A tryptophan on one of the target's helices offers a binder both a broad ring to lie against and an NH group for hydrogen bonding. The target is a DUF4248 domain-containing protein from Bacteroidales, possibly a single domain of it, and the binder is an antibody Fv. All structures and binding effects described here are predictions, not measurements.

Target sequence: MKTSEEDNEFQCRTYGKSELAQLYCPNIEAKTAVAKLNQWIALNPGLKEGLEDKGLRHCAKQYTPAQVRLIVNALGEP

Starting Fv: VH: EVQLLESGGGLVRPGGSLRLSCAASEFSLSRYRMVWVRQAPGKGLEWVSAINIDGSATYYADSVKSRFTISRDNSKNTLYLQMNSLRAEDTAVYYCARYLFYPIAGKALWGRGTLVTVSS VL: QSVLTQPPSVSAAPGQKVAVSCSGSSSKVVIDDVSWYQQLPGTAPKLLIYDINKRPSGIPDRFSGSKSGTSATLGITGLQTGDEADYYCGTEIKNSGKGVFGGGTRLTVL

Modelled complex:
């Protein structure tokens, strides 16, 4: 029996954009973390289009579970 | 210990093929974007290829495009590099790595490398 | 052919300090994501600095990073003979999904 970090699995649920970005970048300011996540999304060809196909609007403050799944498939789980 | 271990290197003639494997131990490969990097003898590091976690997006350096294929089998916790039409300039130590250079660069991890020698 | 430029070598005496530069175009590379890797002779590379200036656990604070404009800099103070190694910067190429390394800098401690 062990206290494995593997037992705290990432869950594909709705996240705020800053909430998800800070899972990737936990030691930096929320605005900076969101900017980095947006940059990484842009580095993956077709990912932004895929997010829009799953309903992402340009003014959205959150990602839906389907959008989160696309992001983690491209970047890996935080 | 948390580590990556490459295998499958060896001596091969020009035009030949090799398949490299990279096994992850004590962590799940399925959580990570993965990368291959190579280093020719006496030379610098060269980024070779990357793959997302489900294998649906792959990326290649121009020098290897169409000859190399990156893949992964998350159920076996293993990353692969299929190398075809090998040339002398492909001679290098091949490293697998996670998270070069994003999204969580602080969790970057390198394997120990496996030598590929392409020689007549 | 690297889009990140490093000097081929630097040197300084034990106890001194040295800086290693990594210059790239902001139109080609993501300078804010530059990481530094140390490769001791005969070994695999090891992460030294990430996200310009952050140290992973176990890296002493005499290793530091900074940026100015389109360049990143690795600083090493209190040089030790064990710091003799090759040092590489690396980051993403914009809009491609690809990465790139600098050509490497050989540090000699005289």
């Amino acid at each position: 029996m062990k206290t494995s970090e593997e037992d705290n699995e990432f869950q594909c649920r709705t996240y705020g954009k800053s909430e998800l970005a800070q899972l990737y970048c936990p030691n930096i300011e929320a605005k900076t973390a969101v900017a980095k996540l947006n940059q990484w999304i842009a580095l993956n060809p077709g990912l932004k289009e895929g997010l829009e196909d799953k309903g992402l609007r340009h003014c959205a403050k959150q990602y839906t579970p389907a959008q989160v799944r696309l992001i983690v498939n491209a970047l890996g789980e935080p | 210990e948390v580590q990556l271990l490459e295998s499958g290197g060896g001596l091969v003639r020009p035009g030949g093929s090799l398949r490299l494997s990279c096994a992850a131990s004590e962590f799940s490969l399925s959580r990570y974007r993965m990368v291959w990097v190579r280093q020719a003898p006496g030379k610098g590091l060269e980024w070779v290829s990357a793959i997302n976690i489900d294998g649906s997006a792959t990326y290649y350096a121009d020098s290897v495009k169409s000859r190399f294929t990156i893949s992964r089998d998350n159920s076996k916790n293993t990353l692969y590099l299929q190398m075809n039409s090998l040339r002398a300039e492909d001679t290098a130590v091949y490293y697998c790595a996670r998270y070069l250079f994003y999204p969580i660069a602080g969790k970057a991890l390198w394997g120990r490398g496996t030598l590929v020698t392409v020689s007549s | 052919q690297s889009v990140l430029t490093q000097p081929p070598s630097v040197s300084a005496a034990p106890g001194q300090k040295v800086a290693v530069s990594c210059s790239g175009s902001s139109s080609k590379v993501v300078i804010d994501d530059v990481s530094w890797y140390q490769q001791l002779p005969g070994t695999a590379p090891k992460l030294l600095i990430y996200d310009i200036n952050k140290r992973p656990s176990g890296i002493p604070d005499r290793f530091s990073g900074s940026k100015s404009g389109t360049s990143a800099t690795l600083g090493i103070t209190g040089l030790q003979t064990g710091d003799e190694a090759d040092y590489y910067c690396g980051t993403e190429i914009k809009n491609s999904g690809k990465g790139v390394f600098g050509g490497g800098t050989r540090l000699t401690v005289l």

Residues are numbered sequentially along each chain, not by an antibody scheme. In the starting model, heavy-chain Tyr102, Pro103 and Ile104 of CDR-H3 cover a hydrophobic patch formed by target Tyr24, Trp40, Leu75 and Pro78. Salt bridges join heavy-chain Arg31 to target Glu77 and light-chain Asp33 to target Lys36. Each variant is compared with the baseline, the best design so far.

Heavy-chain D54F — predicted call: worse. Asp54, in CDR-H2, only grazes target Asn73, yet with phenylalanine the Fv has no reliable placement on the target. A large nonpolar ring may be a poor neighbor for the asparagine's amide.

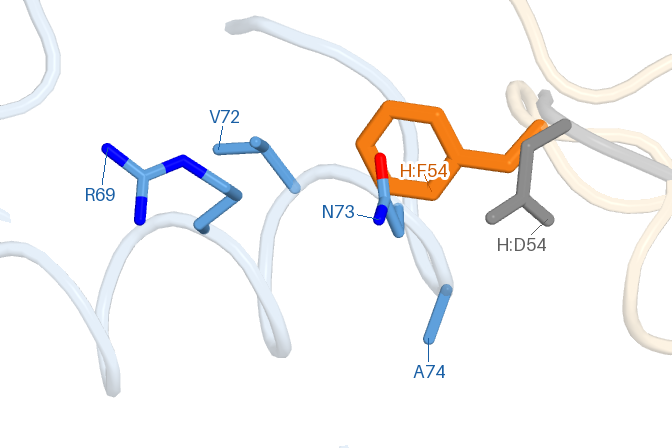
Heavy-chain D54F, overlaid on the earlier pose near target Arg69, Val72, Asn73 and Ala74, with the old side chain gray, the new one orange and the target blue. Throughout, dashed lines are the polar contacts of just the one model drawn; the description keeps to bonds found in a majority of the models.

Computed for heavy-chain D54G: weaker binding to the target. Again the model settles on no convincing pose. Since glycine adds no bulk, crowding cannot explain both results, which suggests that the aspartate itself contributes something.

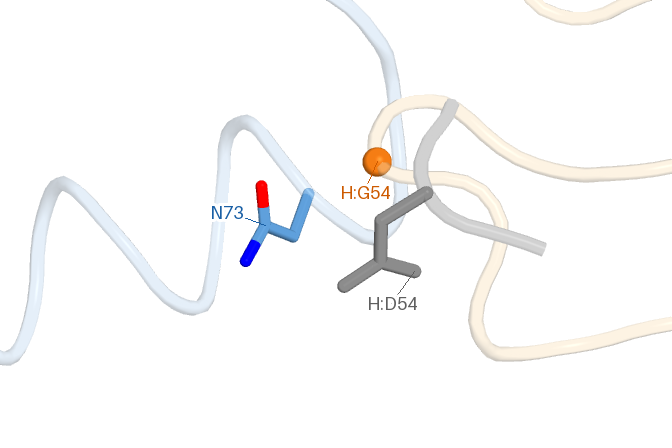
Heavy-chain D54G, overlaid on the earlier pose beside target Asn73.

Heavy-chain Y99A is likely a wash. Tyr99, in CDR-H3, hydrogen-bonds to the backbone of target Glu77, whereas alanine makes no lasting contact. The ring and its bond appear dispensable, perhaps because water can satisfy the same groups.

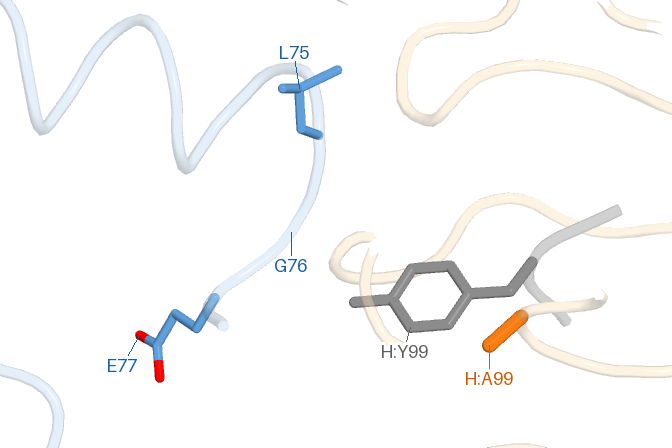
Heavy-chain Y99A with target Leu75, Gly76 and Glu77.

Heavy-chain I53N — predicted call: worse. Ile53, in CDR-H2, rests on target Gly76, and with asparagine the pose becomes uncertain. Glycine leaves its backbone open to close packing, which a nonpolar side chain probably supplies better than an amide.

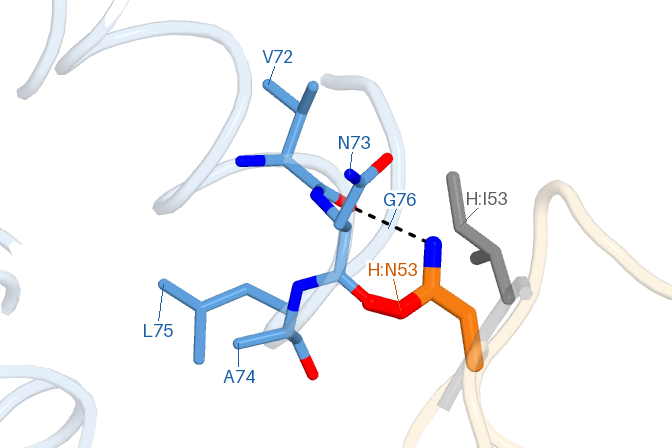
Heavy-chain I53N beside target Val72 through Gly76.

Computed for light-chain S96P: weaker binding to the target. Ser96, in CDR-L3, only brushes target Leu43, but the variant cannot be placed with confidence. So faint a contact does not explain this; proline may distort the loop by restricting its backbone.

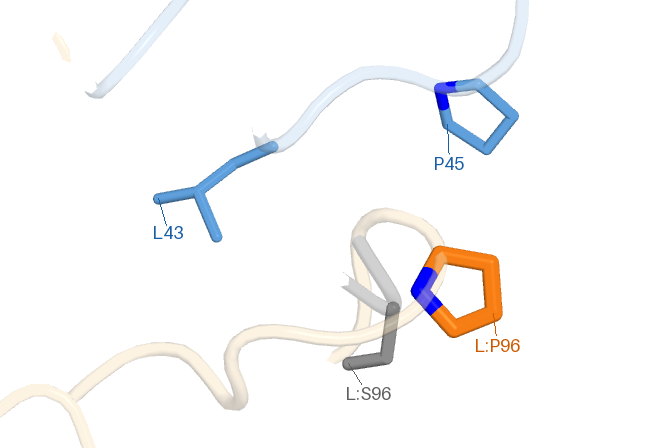
Light-chain S96P near target Leu43 and Pro45.

Heavy-chain R31N is likely a setback. Arg31, in CDR-H1, pairs with target Glu77 and hydrogen-bonds to the backbone of target Glu6. The asparagine variant has no dependable pose, plausibly because a short, neutral side chain lacks the reach and charge for this acidic region.

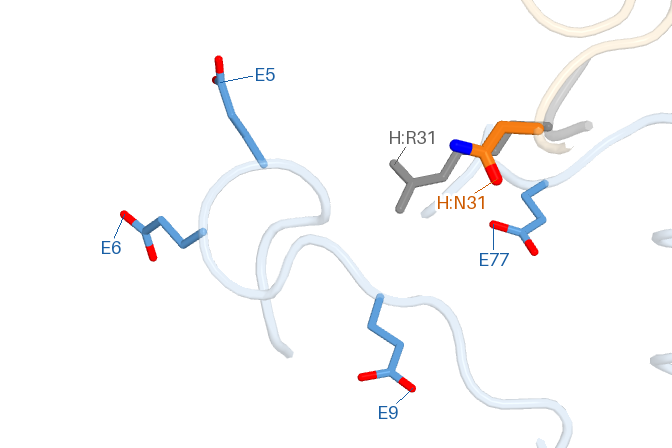
Heavy-chain R31N with target Glu5, Glu6, Glu9 and Glu77.

Heavy-chain S28T + Y99Q + F101W — predicted call: better. Thr28, in CDR-H1, hydrogen-bonds to target Glu6, which serine hardly reached. Gln99 bonds to the backbone of target Leu75 in place of Glu77, while Trp101, like the phenylalanine before it, has no persistent target contact. Elsewhere, heavy-chain Arg33 settles against target Ala74 and Leu75, and heavy-chain Tyr102 bonds to target Asn44. The gain cannot be assigned to any one mutation, and all three enter the baseline.

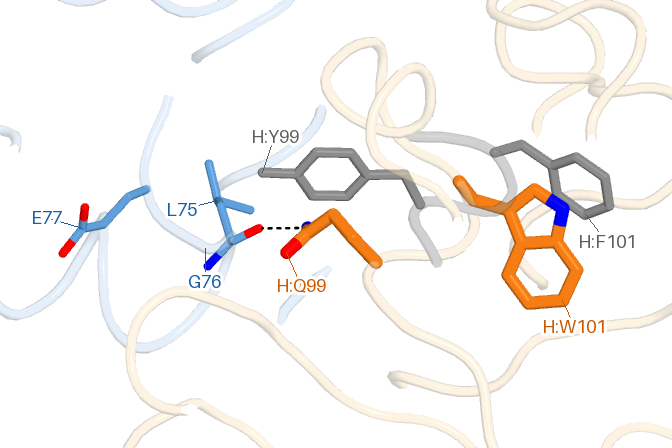
Heavy-chain Y99Q and F101W with target Leu75, Gly76 and Glu77.

Computed for heavy-chain Q99T + P103L + light-chain D33L: weaker binding to the target. Heavy-chain Thr99 loses the bond to the backbone of target Leu75, and heavy-chain residue 103 shifts from target Trp40 to Tyr24 and Leu75. In CDR-L1, Leu33 lies against target Trp40 and Leu43 instead of hydrogen-bonding to Trp40. Light-chain Asp32 gains a bond to target Gln39, but heavy-chain Arg33 and light-chain Glu92 lose their packing. The new contacts seem not to repay the losses, though no single mutation can be blamed.

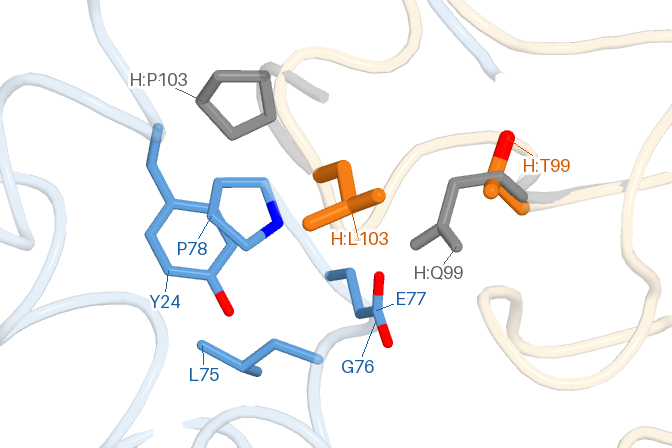
Heavy-chain P103L and Q99T, with the old binder overlaid on the new pose, near target Tyr24, Leu75, Gly76, Glu77 and Pro78.

Heavy-chain D54K is likely a setback. In this baseline, Asp54 packs against target Asn73 and hydrogen-bonds to it through both backbone and side chain. Lysine keeps the packing and backbone bond but loses the side-chain bond. Heavy-chain Tyr102 also leaves target Leu75, and light-chain Glu92 leaves target Leu43. Together with the phenylalanine and glycine results, this points to a preference for a short hydrogen-bond acceptor.

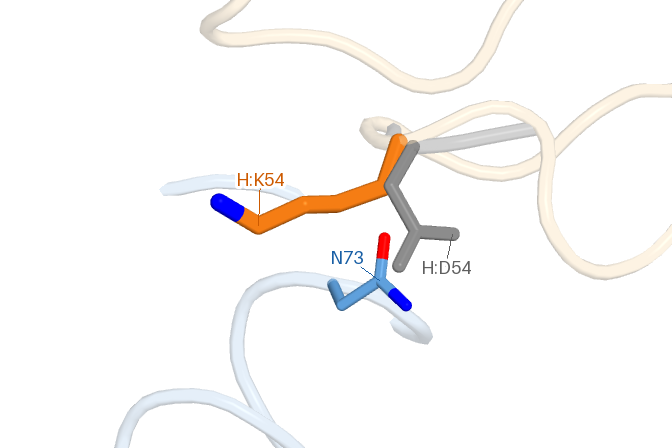
Heavy-chain D54K beside target Asn73.

Light-chain D33S — predicted call: no difference. The aspartate's hydrogen bond to target Trp40 gives way to a glancing contact, so that bond seems to add little here. The peripheral packing lost with heavy-chain D54K is lost again, suggesting that it was not the main problem there.

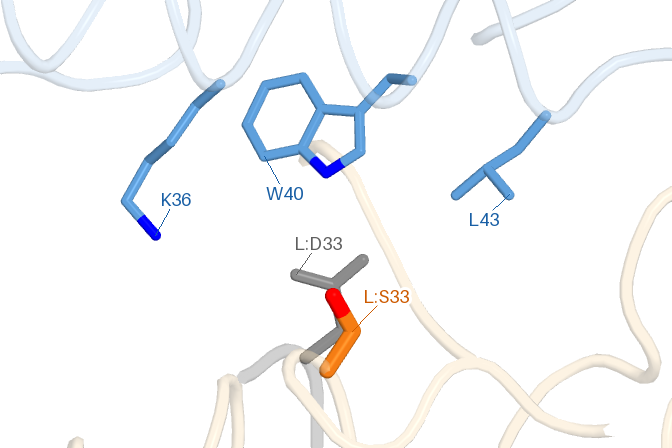
Light-chain D33S with target Lys36, Trp40 and Leu43.

Computed for light-chain I93E: essentially unaltered binding to the target. Both side chains at this CDR-L3 position lie just at the fringe of target Leu43. Indifference to a swap from hydrophobic to charged is typical of a solvent-exposed position.

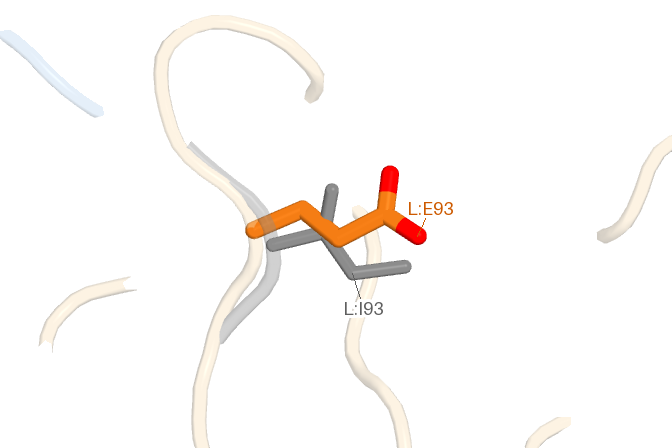
Light-chain I93E, with no target residue close enough to be drawn.

Light-chain D33W is likely a wash. Tryptophan gives up the hydrogen bond to target Trp40 and spreads across target Gln39, Trp40 and Leu43. Meanwhile, heavy-chain Arg33 slips off target Ala74 and light-chain Glu92 off target Leu43. The gains and losses may simply cancel, and the baseline keeps its aspartate.

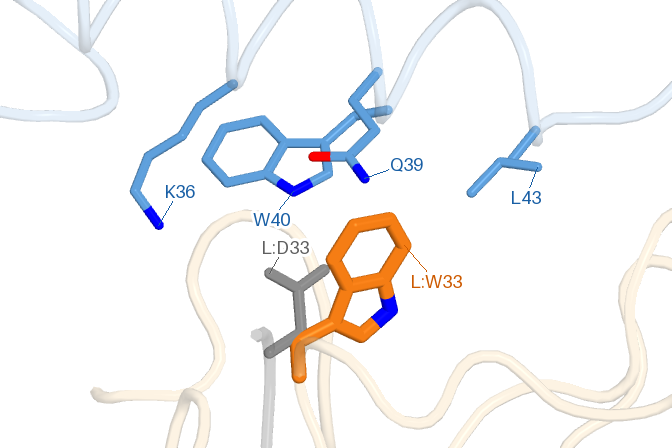
Light-chain D33W with target Lys36, Gln39, Trp40 and Leu43.

Heavy-chain Y102K — predicted call: worse. Tyr102 contacts target Trp40, Leu43 and Leu75 and hydrogen-bonds to target Asn44. Lysine retains only the Trp40 contact and brings its positive charge close to target Lys36. Repulsion, along with the cost of holding a charge on a hydrophobic patch, is a reasonable explanation.

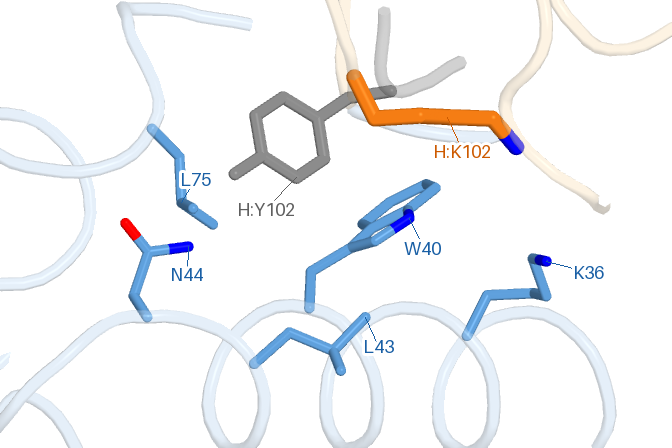
Heavy-chain Y102K with target Lys36, Trp40, Leu43, Asn44 and Leu75.

Computed for heavy-chain Y102P: much tighter binding to the target. Proline also gives up target Leu43 and Asn44, but stays against Trp40 and Leu75 and carries no charge. Heavy-chain Ile104 now reaches target Trp40, while heavy-chain Arg33 leaves target Ala74 and light-chain Glu92 leaves target Leu43. The contacts alone hardly explain so large a gain. Proline rings stack well on tryptophan, and consecutive prolines at heavy-chain 102 and 103 may hold CDR-H3 in a shape that fits. This variant becomes the baseline.

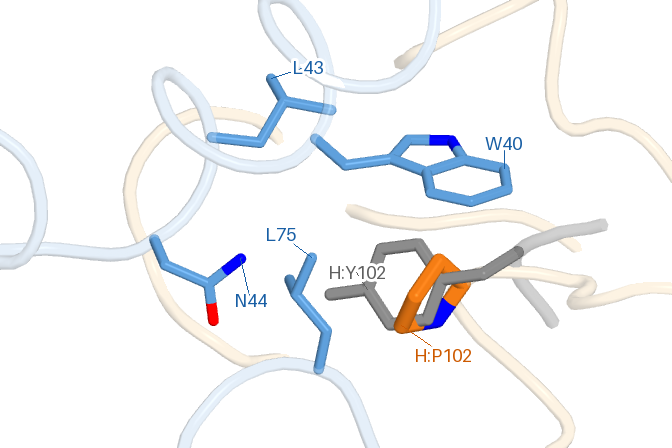
Heavy-chain Y102P with target Trp40, Leu43, Asn44 and Leu75.

Heavy-chain I53L is likely an improvement. Both residues lie against target Val72, Asn73 and Gly76 and form a backbone-to-backbone hydrogen bond with Asn73, so the contacts do not reveal the cause. Leucine stays nonpolar, unlike the earlier asparagine, and branches farther from the backbone than isoleucine, which may ease the fit. Leu53 is carried forward.

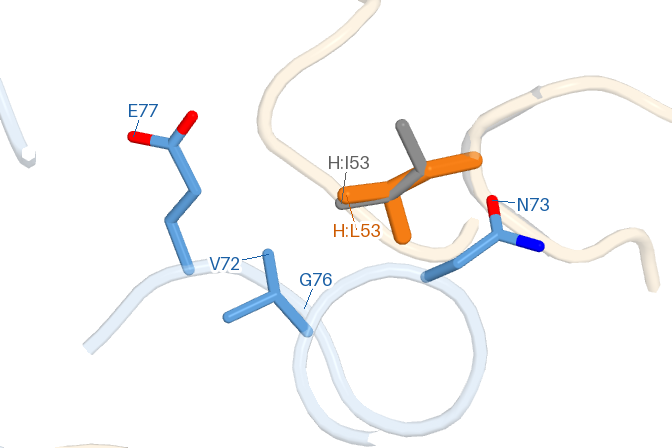
Heavy-chain I53L with target Val72, Asn73, Gly76 and Glu77.

Light-chain D33L — predicted call: worse. Here Asp33 forms a salt bridge with target Lys36 as well as its hydrogen bond to target Trp40, and leucine keeps only packing against Trp40. The heavy chain shifts too: Arg33, Leu53 and Pro103 gain contacts, but Pro102 leaves target Leu75, Ile104 leaves target Trp40, and Lys107 loses a bond to the backbone of target Glu77. Serine and tryptophan were tolerated in a baseline without that salt bridge, so the aspartate may matter most when it reaches the lysine.

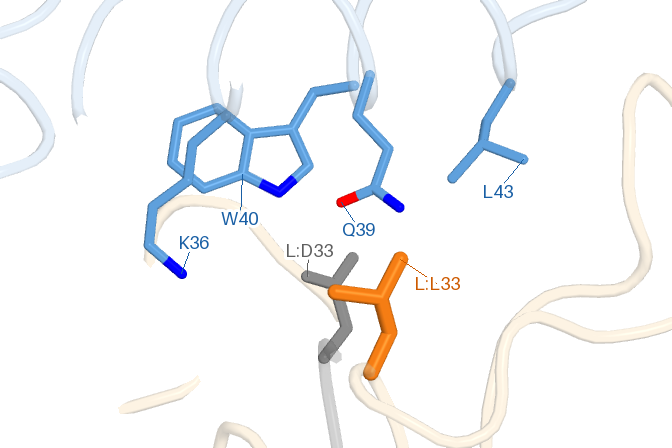
Light-chain D33L with target Lys36, Gln39, Trp40 and Leu43.

The best design overall carries heavy-chain S28T + I53L + Y99Q + F101W + Y102P with the light chain unchanged. Its interface is modelled with confidence, and its predicted binding is far better than that of the starting Fv.

Final Fv: VH: EVQLLESGGGLVRPGGSLRLSCAASEFTLSRYRMVWVRQAPGKGLEWVSAINLDGSATYYADSVKSRFTISRDNSKNTLYLQMNSLRAEDTAVYYCARQLWPPIAGKALWGRGTLVTVSS VL: QSVLTQPPSVSAAPGQKVAVSCSGSSSKVVIDDVSWYQQLPGTAPKLLIYDINKRPSGIPDRFSGSKSGTSATLGITGLQTGDEADYYCGTEIKNSGKGVFGGGTRLTVL

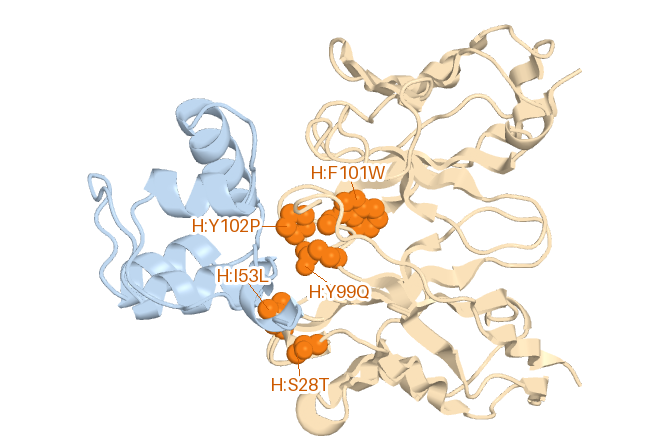
The final complex, with the target pale blue, the binder pale orange and the side chains that differ from the start as orange spheres.

The predictions favor a binder that covers target Trp40 and nearby Tyr24, Leu75 and Pro78 with compact, nonpolar side chains, here heavy-chain Pro102, Pro103 and Ile104. Along target Val72 to Gly76, they favor leucine at heavy-chain 53 and an aspartate at heavy-chain 54 that hydrogen-bonds to target Asn73. Complementary charges flank this core: heavy-chain Arg31 meets target Glu9 and Glu77, and light-chain Asp33 meets target Lys36, although the latter position tolerated serine and tryptophan in an earlier baseline. Heavy-chain 99 and light-chain 93 appear more forgiving.

The predictions argue against a positive charge at heavy-chain 102 near target Lys36, asparagine at heavy-chain 31 or 53, and replacing heavy-chain Asp54. They also disfavor leucine at light-chain 33 and proline at light-chain 96. Proline is favored where it sits on the target's tryptophan, not as a general way to stiffen a loop.